Q: What surface does this minibinder cover on its target, small ribosomal subunit protein bS6 from Verrucomicrobiae?

The target sequence is MKRKYEGVYVLKMQGQEEGVEEMVGSITKELESSGAALEQIDRLGRREFANTNHAKQSHGYYVQFQFEAEPAAIENVEARLKLNDQVMLQHYRRL

The starting binder is GLSEEELEKYVDLVAEGSLEEKKAAVEKLREILKKAKTSEARFKIAEYLYNAAEYLKEEPDAEENKDIIASLEALKDEALKDPEEEEEEEEQ

Here is the predicted structure of the unmutated complex.
């Protein structure tokens, strides 16, 4: 049974939007290959990350996806995206 | 609520403290996470934990801090879990 989810992703920024759009495309492919039906993508943009004196990343690019998927698909997508070092954080919430 | 000043304090100790200071700071971060009740607060804590872990991984003494790094990553994963599954304590 599919349910509605919100996935928030924080992506590394290297001063190049090309890398961000490539990553948005990759997240889309992972979601769809796991059976998700995408409903909306909101590019929230560059935001200050939790920066301290020792931060490696002062900012991240925040993207929000809304989609319908079976709960098991979330674990698959999360596991696969953890292997990608361009995804700093990922958080999923059922709507 | 959530004190970002307190989070920065303990992340700084994790980054630059002795091994004993790093261990104590991780426990303080764990206590802060236990008090965080909203997904927003927990996500913010995860951001601090991510930065602390990544900092230590790139330091020359990363191998000496591998248990600290693992603890930070475990706390980060915990902070990113859906809190929906925390209903078990209502029956006392």
């Amino acid at each position: 049974m599919k349910r509605k989810y919100e996935g928030v992703y924080v992506l590394k920024m290297q001063g190049q939007e090309e890398g961000v759009e490539e990553m948005v495309g990759s997240i889309t492919k992972e979601l769809e290959s796991s059976g998700a039906a995408l409903e909306q993508i909101d590019r929230l943009g560059r935001r200050e990350f939790a920066n301290t004196n020792h931060a490696k990343q002062s900012h991240g690019y925040y993207v929000q996806f809304q989609f319908e998927a079976e709960p098991a698909a979330i674990e698959n997508v999360e596991a696969r995206l953890k292997l990608n070092d361009q995804v700093m954080l990922q958080h999923y919430r059922r709507l | 609520g959530l004190s970002e000043e307190e989070l920065e304090k303990y992340v700084d100790l994790v980054a630059e403290g002795s091994l004993e200071e790093k261990k104590a700071a991780v426990e303080k971060l764990r206590e802060i996470l236990k008090k965080a009740k909203t997904s927003e607060a927990r996500f913010k804590i995860a951001e601090y934990l991510y930065n602390a872990a990544e900092y230590l991984k790139e330091e020359p003494d990363a191998e000496e801090n591998k248990d600290i790094i693992a603890s930070l990553e475990a706390l980060k994963d915990e902070a990113l879990k859906d809190p929906e599954e925390e209903e078990e304590e209502e029956e006392q």

A: It covers a face of the target's strands, including V8, V10, Y62, M88, L89 and H91, and the loop from F49 to Q57. Binder helix 3 spans both, with F43 on the strands and Y48, N51, Y55 and E58 along the loop. Helix 1 meets target T52 and H54, while helix 4 reaches target K82, L89 and H91. All structures and binding outcomes here are computed predictions, not measurements.

Q: Tell me what changing the binder's E to L at position 8 and N to E at position 51 does to affinity.

A: It lowers predicted affinity. Binder L8 gives up the contact with target T52. Binder E51 still lies against target F49 and A55 but loses the hydrogen bond to the A50 backbone, perhaps because glutamate lacks asparagine's donor group. The starting design remains the current lead.

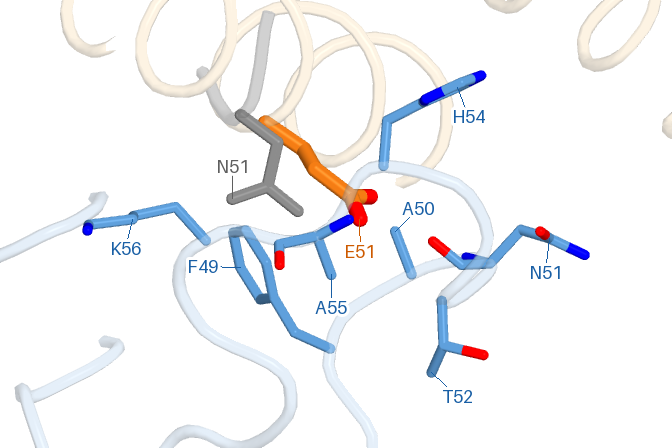
N to E at position 51 near target F49 to T52 and H54 to K56, with the old side chain gray, the new one orange and target residues blue. Throughout, dashed lines are the polar contacts of just the one model drawn; the discussion ignores those that don't recur across predictions.

Q: Do A to Q at position 15 and L to S at position 80 bring about stronger binding than the current lead's?

A: No, predicted binding weakens. Binder Q15 keeps the contact with target H54, while S80 trades leucine's packing against target H91 for backbone-mediated hydrogen bonds with Q90 and H91. These may not repay the lost nonpolar contact, though either change could be responsible.

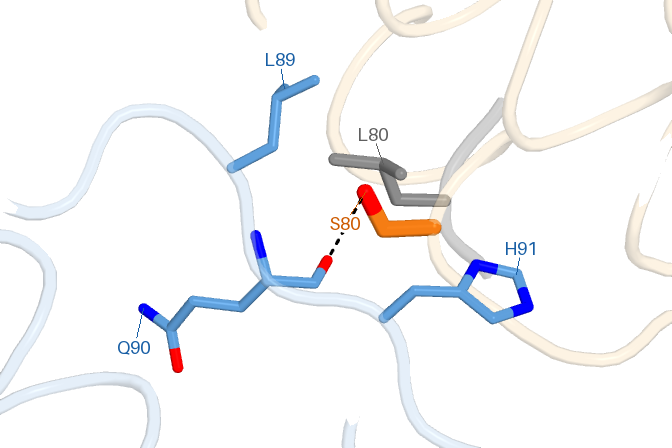
L to S at position 80, with target L89, Q90 and H91.

Q: Does the variant with K to S at position 44 and E to W at position 58 bind more tightly?

A: No, far less tightly in the predictions. Binder position 44 only grazes target A50 either way. Tryptophan still rests against target K56 but cannot form glutamate's salt bridge, which suggests that the charge pairing matters.

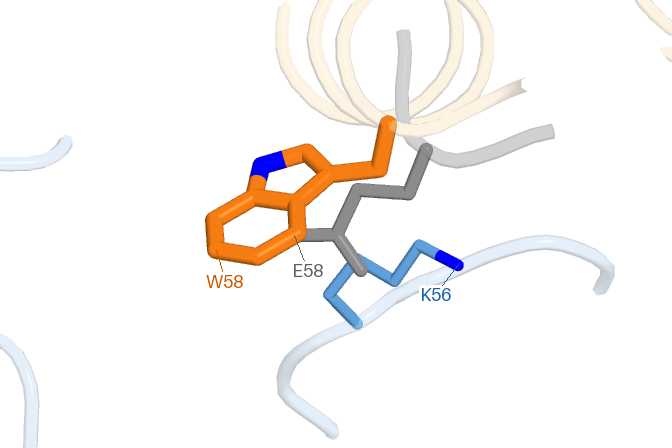
E to W at position 58, beside target K56.

Q: What do Y to L at position 48, Y to R at position 55 and E to D at position 58 do to affinity?

A: They lower predicted affinity sharply, and no reliable bound arrangement emerges. The original tyrosines cover target A50, T52 and H54, and the glutamate pairs with target K56. Removing both rings while shortening the acid plausibly undermines the hold on this loop.

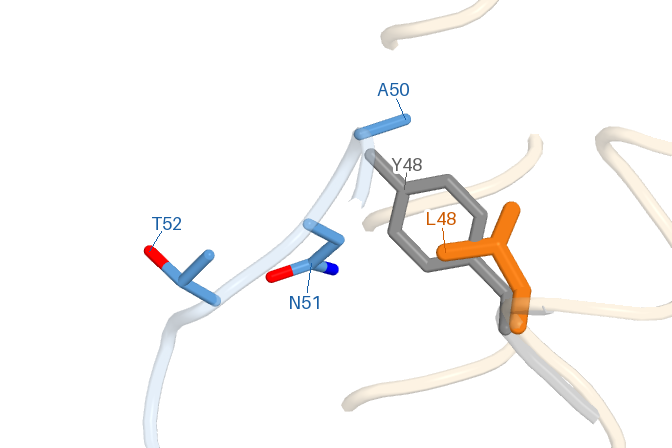
Y to L at position 48, with target A50, N51 and T52.

Q: Does stronger binding follow from S to N at position 39, F to Y at position 43 and Y to M at position 50?

A: No, modelled binding is much weaker, and the binder's placement is uncertain. In the current lead, S39 skims target H91, Y50 meets target F49 and M88, and F43 nestles among target V8, V10, Y62, L89 and H91. An added hydroxyl may suit that largely nonpolar patch poorly, but its effect is not isolated.

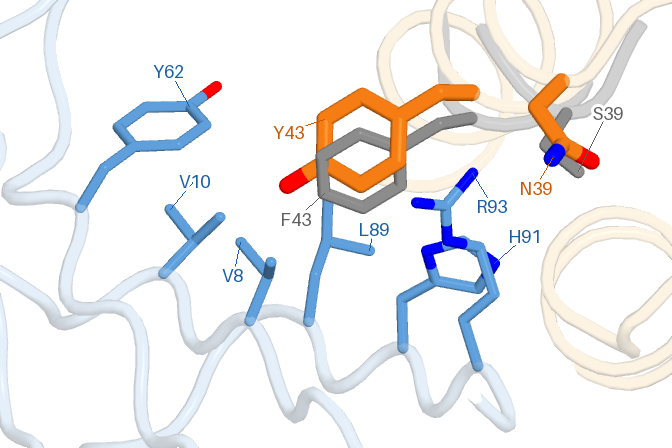
F to Y at position 43 and S to N at position 39, with target V8, V10, Y62, L89 and H91.

Q: With E to Y at position 16, Y to D at position 48 and N to L at position 51, does the binder hold more tightly?

A: No, it is predicted to hold far less tightly, with no dependable structure to inspect. The replaced side chains supply hydrogen bonds to target H54 and the A50 backbone, plus a ring against A50 and T52, so several supports may fail together.

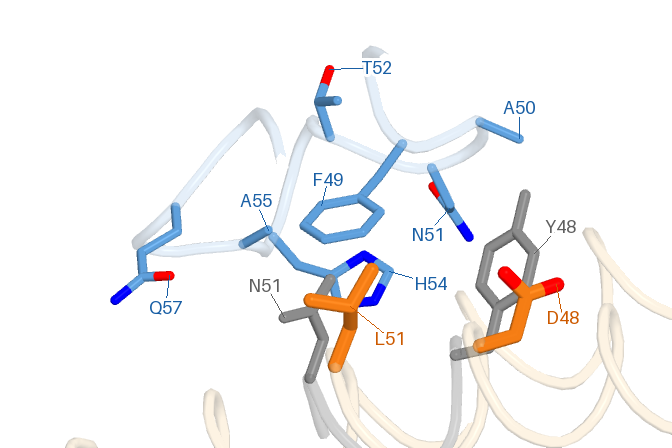
N to L at position 51 and Y to D at position 48, with target F49 to T52, H54 and A55.

Q: Tell me how affinity responds to Y to L at position 48, N to W at position 51 and E to W at position 58.

A: Computed affinity falls steeply, and the new contacts cannot be assigned with confidence. Bulky tryptophans may crowd the target loop where the original side chains bond to the A50 backbone and pair with K56.

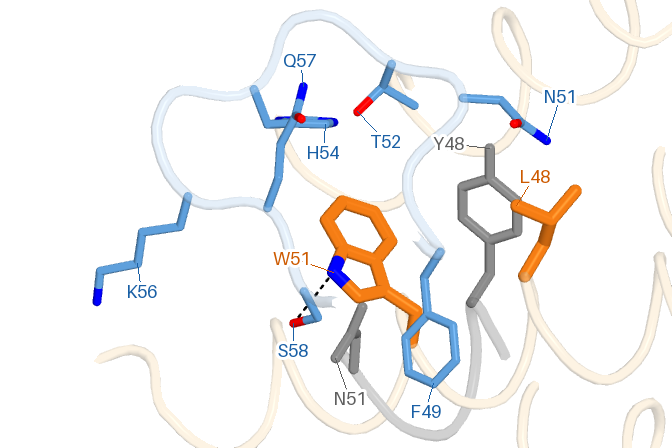
N to W at position 51 and Y to L at position 48, with target F49, T52, H54, K56 and Q57.

Q: Do K to F at position 44, Y to M at position 50 and E to D at position 84 strengthen binding?

A: No, predicted binding weakens greatly. Binder F44 settles against target A50, M50 adds target L89 to tyrosine's contacts, and position 84 has no lasting contact either way. However, binder E47 and N51 lose their hydrogen bonds to the target A50 backbone, and binder Y48 leaves target T52. The added packing may come at the expense of the fit along the loop.

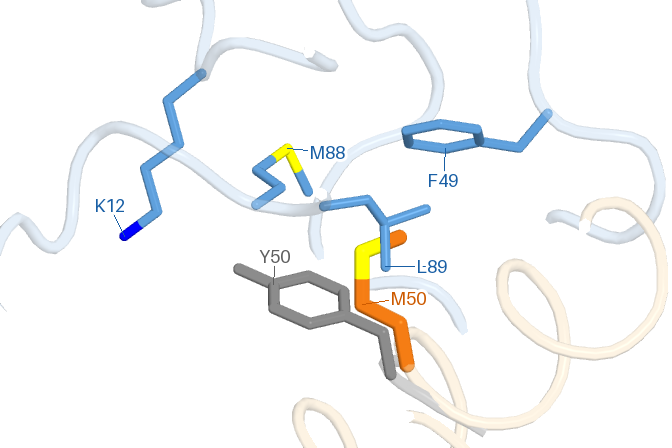
Y to M at position 50, with target K12, F49, M88 and L89.

Q: Does the variant with Y to E at position 50 and E to L at position 54 bind more tightly?

A: No, less tightly, as modelled. Binder E50 touches target L89 as well as F49 and M88, and L54 moves from grazing target K56 to resting on M88. Binder E58 loses its salt bridge to target K56, although binder E59 gains one. Placing an acid among nonpolar residues may be part of the cost.

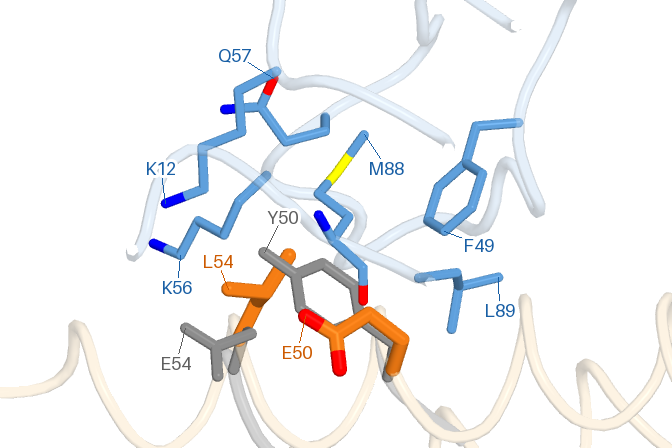
Y to E at position 50 and E to L at position 54, with target F49, K56, M88 and L89.

Q: What happens to affinity with E to L at position 8 and Y to R at position 50?

A: It drops a long way in the predictions, and the complex has no trustworthy arrangement. The old residues meet target T52, F49 and M88. Arginine's charge may be unwelcome beside the latter two, but there are no new contacts to confirm that.

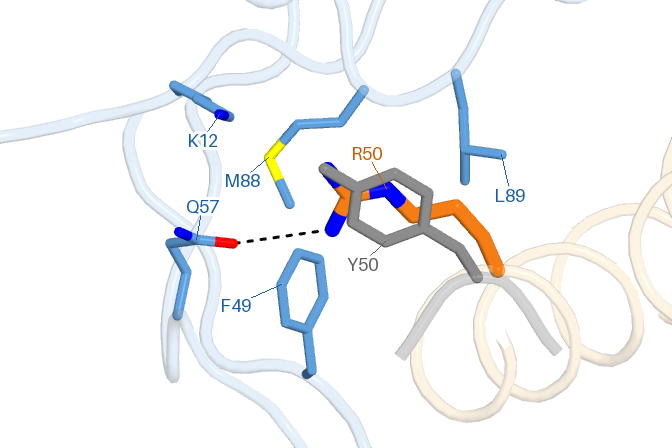
Y to R at position 50, with target K12, F49, Q57, M88 and L89.

Q: Do S to M at position 39 and A to I at position 52 bring about stronger binding?

A: Yes, stronger binding is predicted. Binder M39 lies against target H91, which serine only brushes, and I52 reaches target H54, where alanine makes no steady contact. Binder N51 now bonds to the backbone of target K56 and Q57, and binder E54 meets K56, although some contacts with target F49 and A50 go. The larger nonpolar side chains plausibly fill spare room, and both carry forward in the current lead.

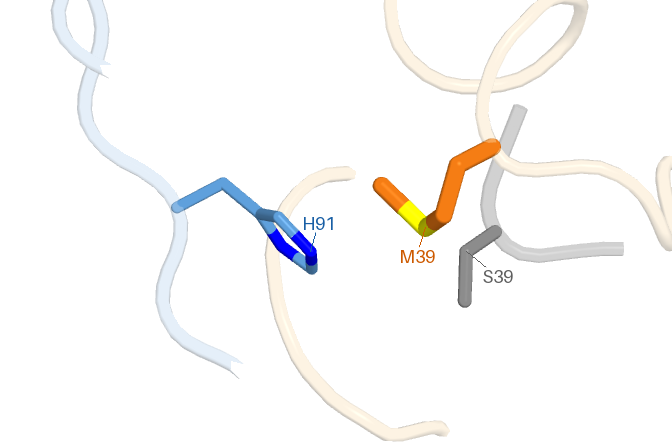
S to M at position 39, beside target H91.

Q: Does adding E to K at position 5 and E to K at position 8 make that design bind more tightly?

A: No, about as tightly, by prediction. Binder position 5 has no steady contact either way, and K8 only skims target N51 and T52, where glutamate rests against T52. Charge reversal seems tolerated here, but neither change is kept.

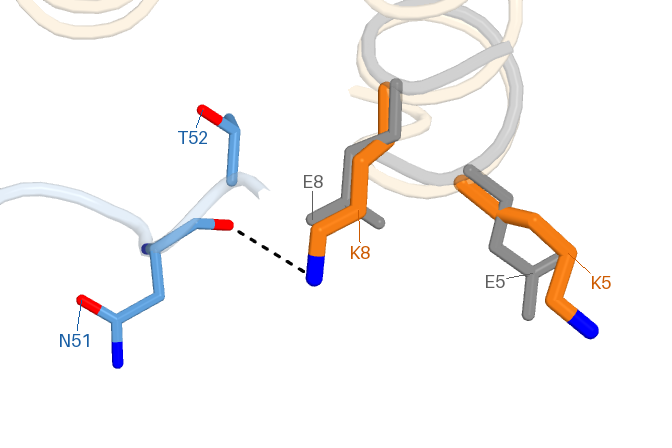
E to K at positions 8 and 5, with target N51 and T52.

Q: Tell me what E to T at position 8 and N to M at position 51 do to affinity.

A: They lower modelled affinity. Binder T8 loses the contact with target T52. Binder M51 touches target F49 but cannot reproduce asparagine's hydrogen bonds to the backbone of target K56 and Q57, a likely contributor.

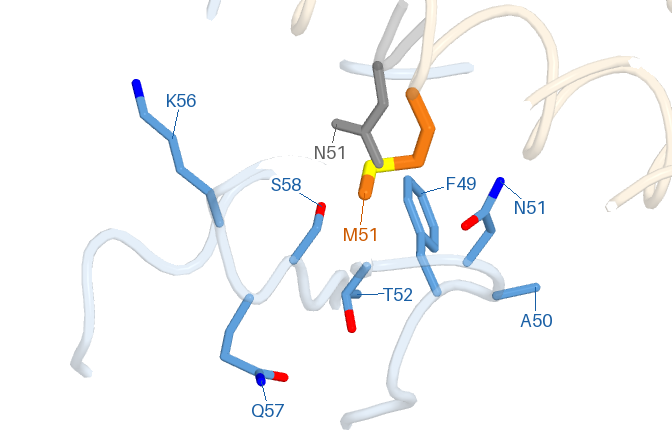
N to M at position 51, with target F49 to T52 and K56 to S58.

Q: Is binding stronger with D to T at position 12 and N to L at position 51?

A: No, it is expected to weaken. Binder T12 hardly reaches target H54, to which aspartate hydrogen bonds. Binder L51 sits against target F49 and A55 without asparagine's backbone bonds, so both changes remove polar links to the loop.

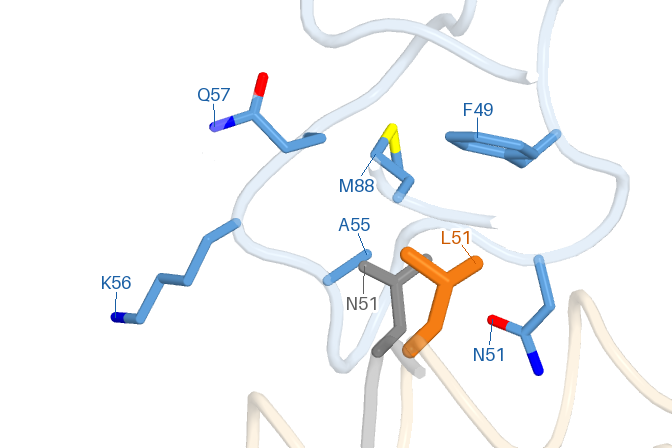
N to L at position 51, with target F49, A55, K56 and Q57.

Q: Does the variant with E to Q at position 16 and N to L at position 51 bind more tightly than the current lead?

A: No, less tightly in the predictions. Binder Q16 still touches target H54 but loses the hydrogen bond, and L51 again forfeits the bonds to the target backbone. Every variant replacing binder N51 fares worse, which points to its amide, although it never changes alone.

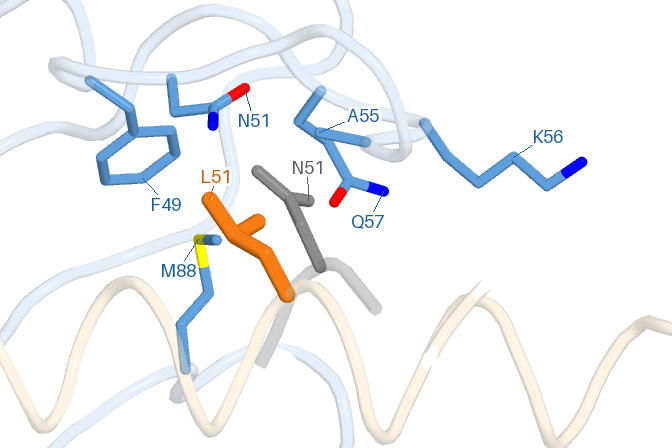
N to L at position 51, among target F49, N51, A55, K56, Q57 and M88.

Q: What do S to D at position 3, L to M at position 13 and E to D at position 16 do to affinity?

A: They leave predicted affinity about the same, so the current lead stays. Binder positions 3 and 13 make no lasting target contact before or after. The shorter D16 only grazes target H54, suggesting that glutamate's hydrogen bond there is dispensable.

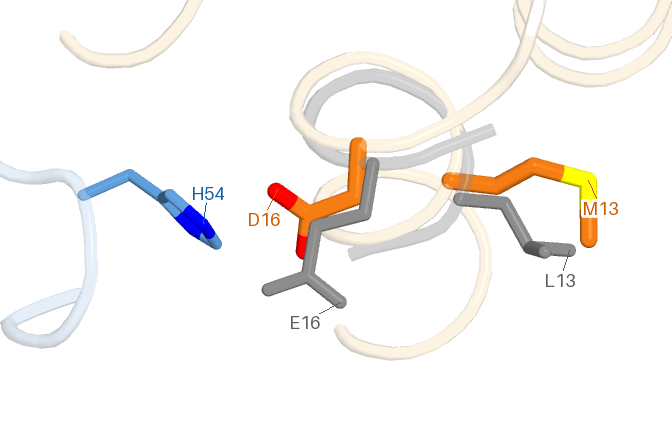
E to D at position 16 and L to M at position 13, with target H54.

Q: Do E to K at position 8, A to G at position 15 and E to D at position 16 bring about stronger binding?

A: Yes, computed binding strengthens, and all three are kept. Binder K8 retains the contact with target T52, G15 largely gives up alanine's contact with target H54, and D16 hydrogen bonds to that histidine. Binder D12 gains packing against target N53 and a hydrogen bond to its backbone. Smaller side chains may let helix 1 settle against the loop. K8 and D16 each appear in earlier variants that bring no gain, so glycine or the combination may be responsible.

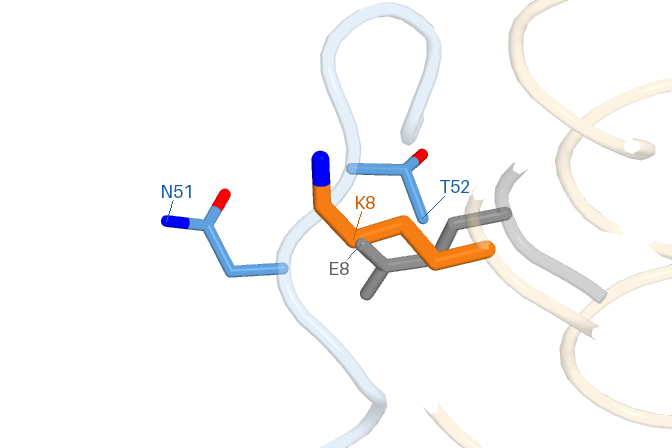
E to K at position 8, with target N51 and T52.

Q: Which design is best overall?

A: That variant, which differs from the start by K8, G15, D16, M39 and I52. It is predicted to bind far better than the starting design, with a confidently modelled interface.

Its sequence is GLSEEELKKYVDLVGDGSLEEKKAAVEKLREILKKAKTMEARFKIAEYLYNIAEYLKEEPDAEENKDIIASLEALKDEALKDPEEEEEEEEQ

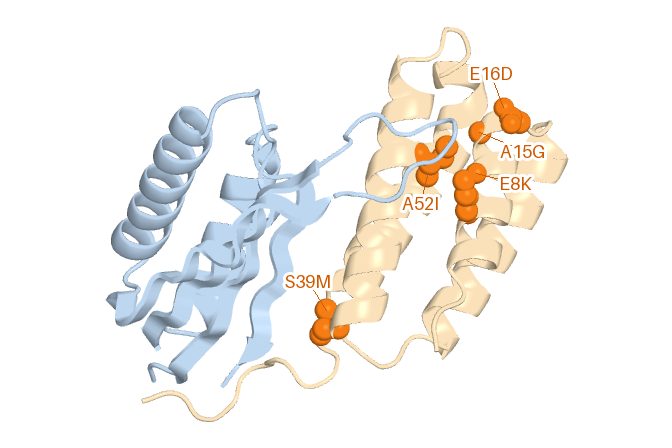
The whole final complex, with the target pale blue, the binder pale orange and side chains that differ from the start as orange spheres.

Q: What does this target want from a binder?

A: Over the strands, the predictions favor nonpolar and aromatic side chains: binder F43 against target V8, V10, Y62 and H91, M39 on target H91, Y50 on target M88, and A46 and L80 on target L89. Nearby, binder E47 hydrogen bonds to target Y62, and binder D77 pairs with target K82.

Along the loop, they favor packing combined with specific polar bonds. Binder Y48, I52 and Y55 supply the packing, the N51 amide bonds to the backbone of target K56 and Q57, and acidic binder E58 pairs with K56. On helix 1, short acids at positions 12 and 16 engage target H54, with a small residue at position 15.

They disfavor variants that replace binder N51, exchange the rings at positions 43, 48 or 50, or remove the acid at position 58, even when new contacts appear. Because the changes come in groups, these preferences for individual positions remain inferences.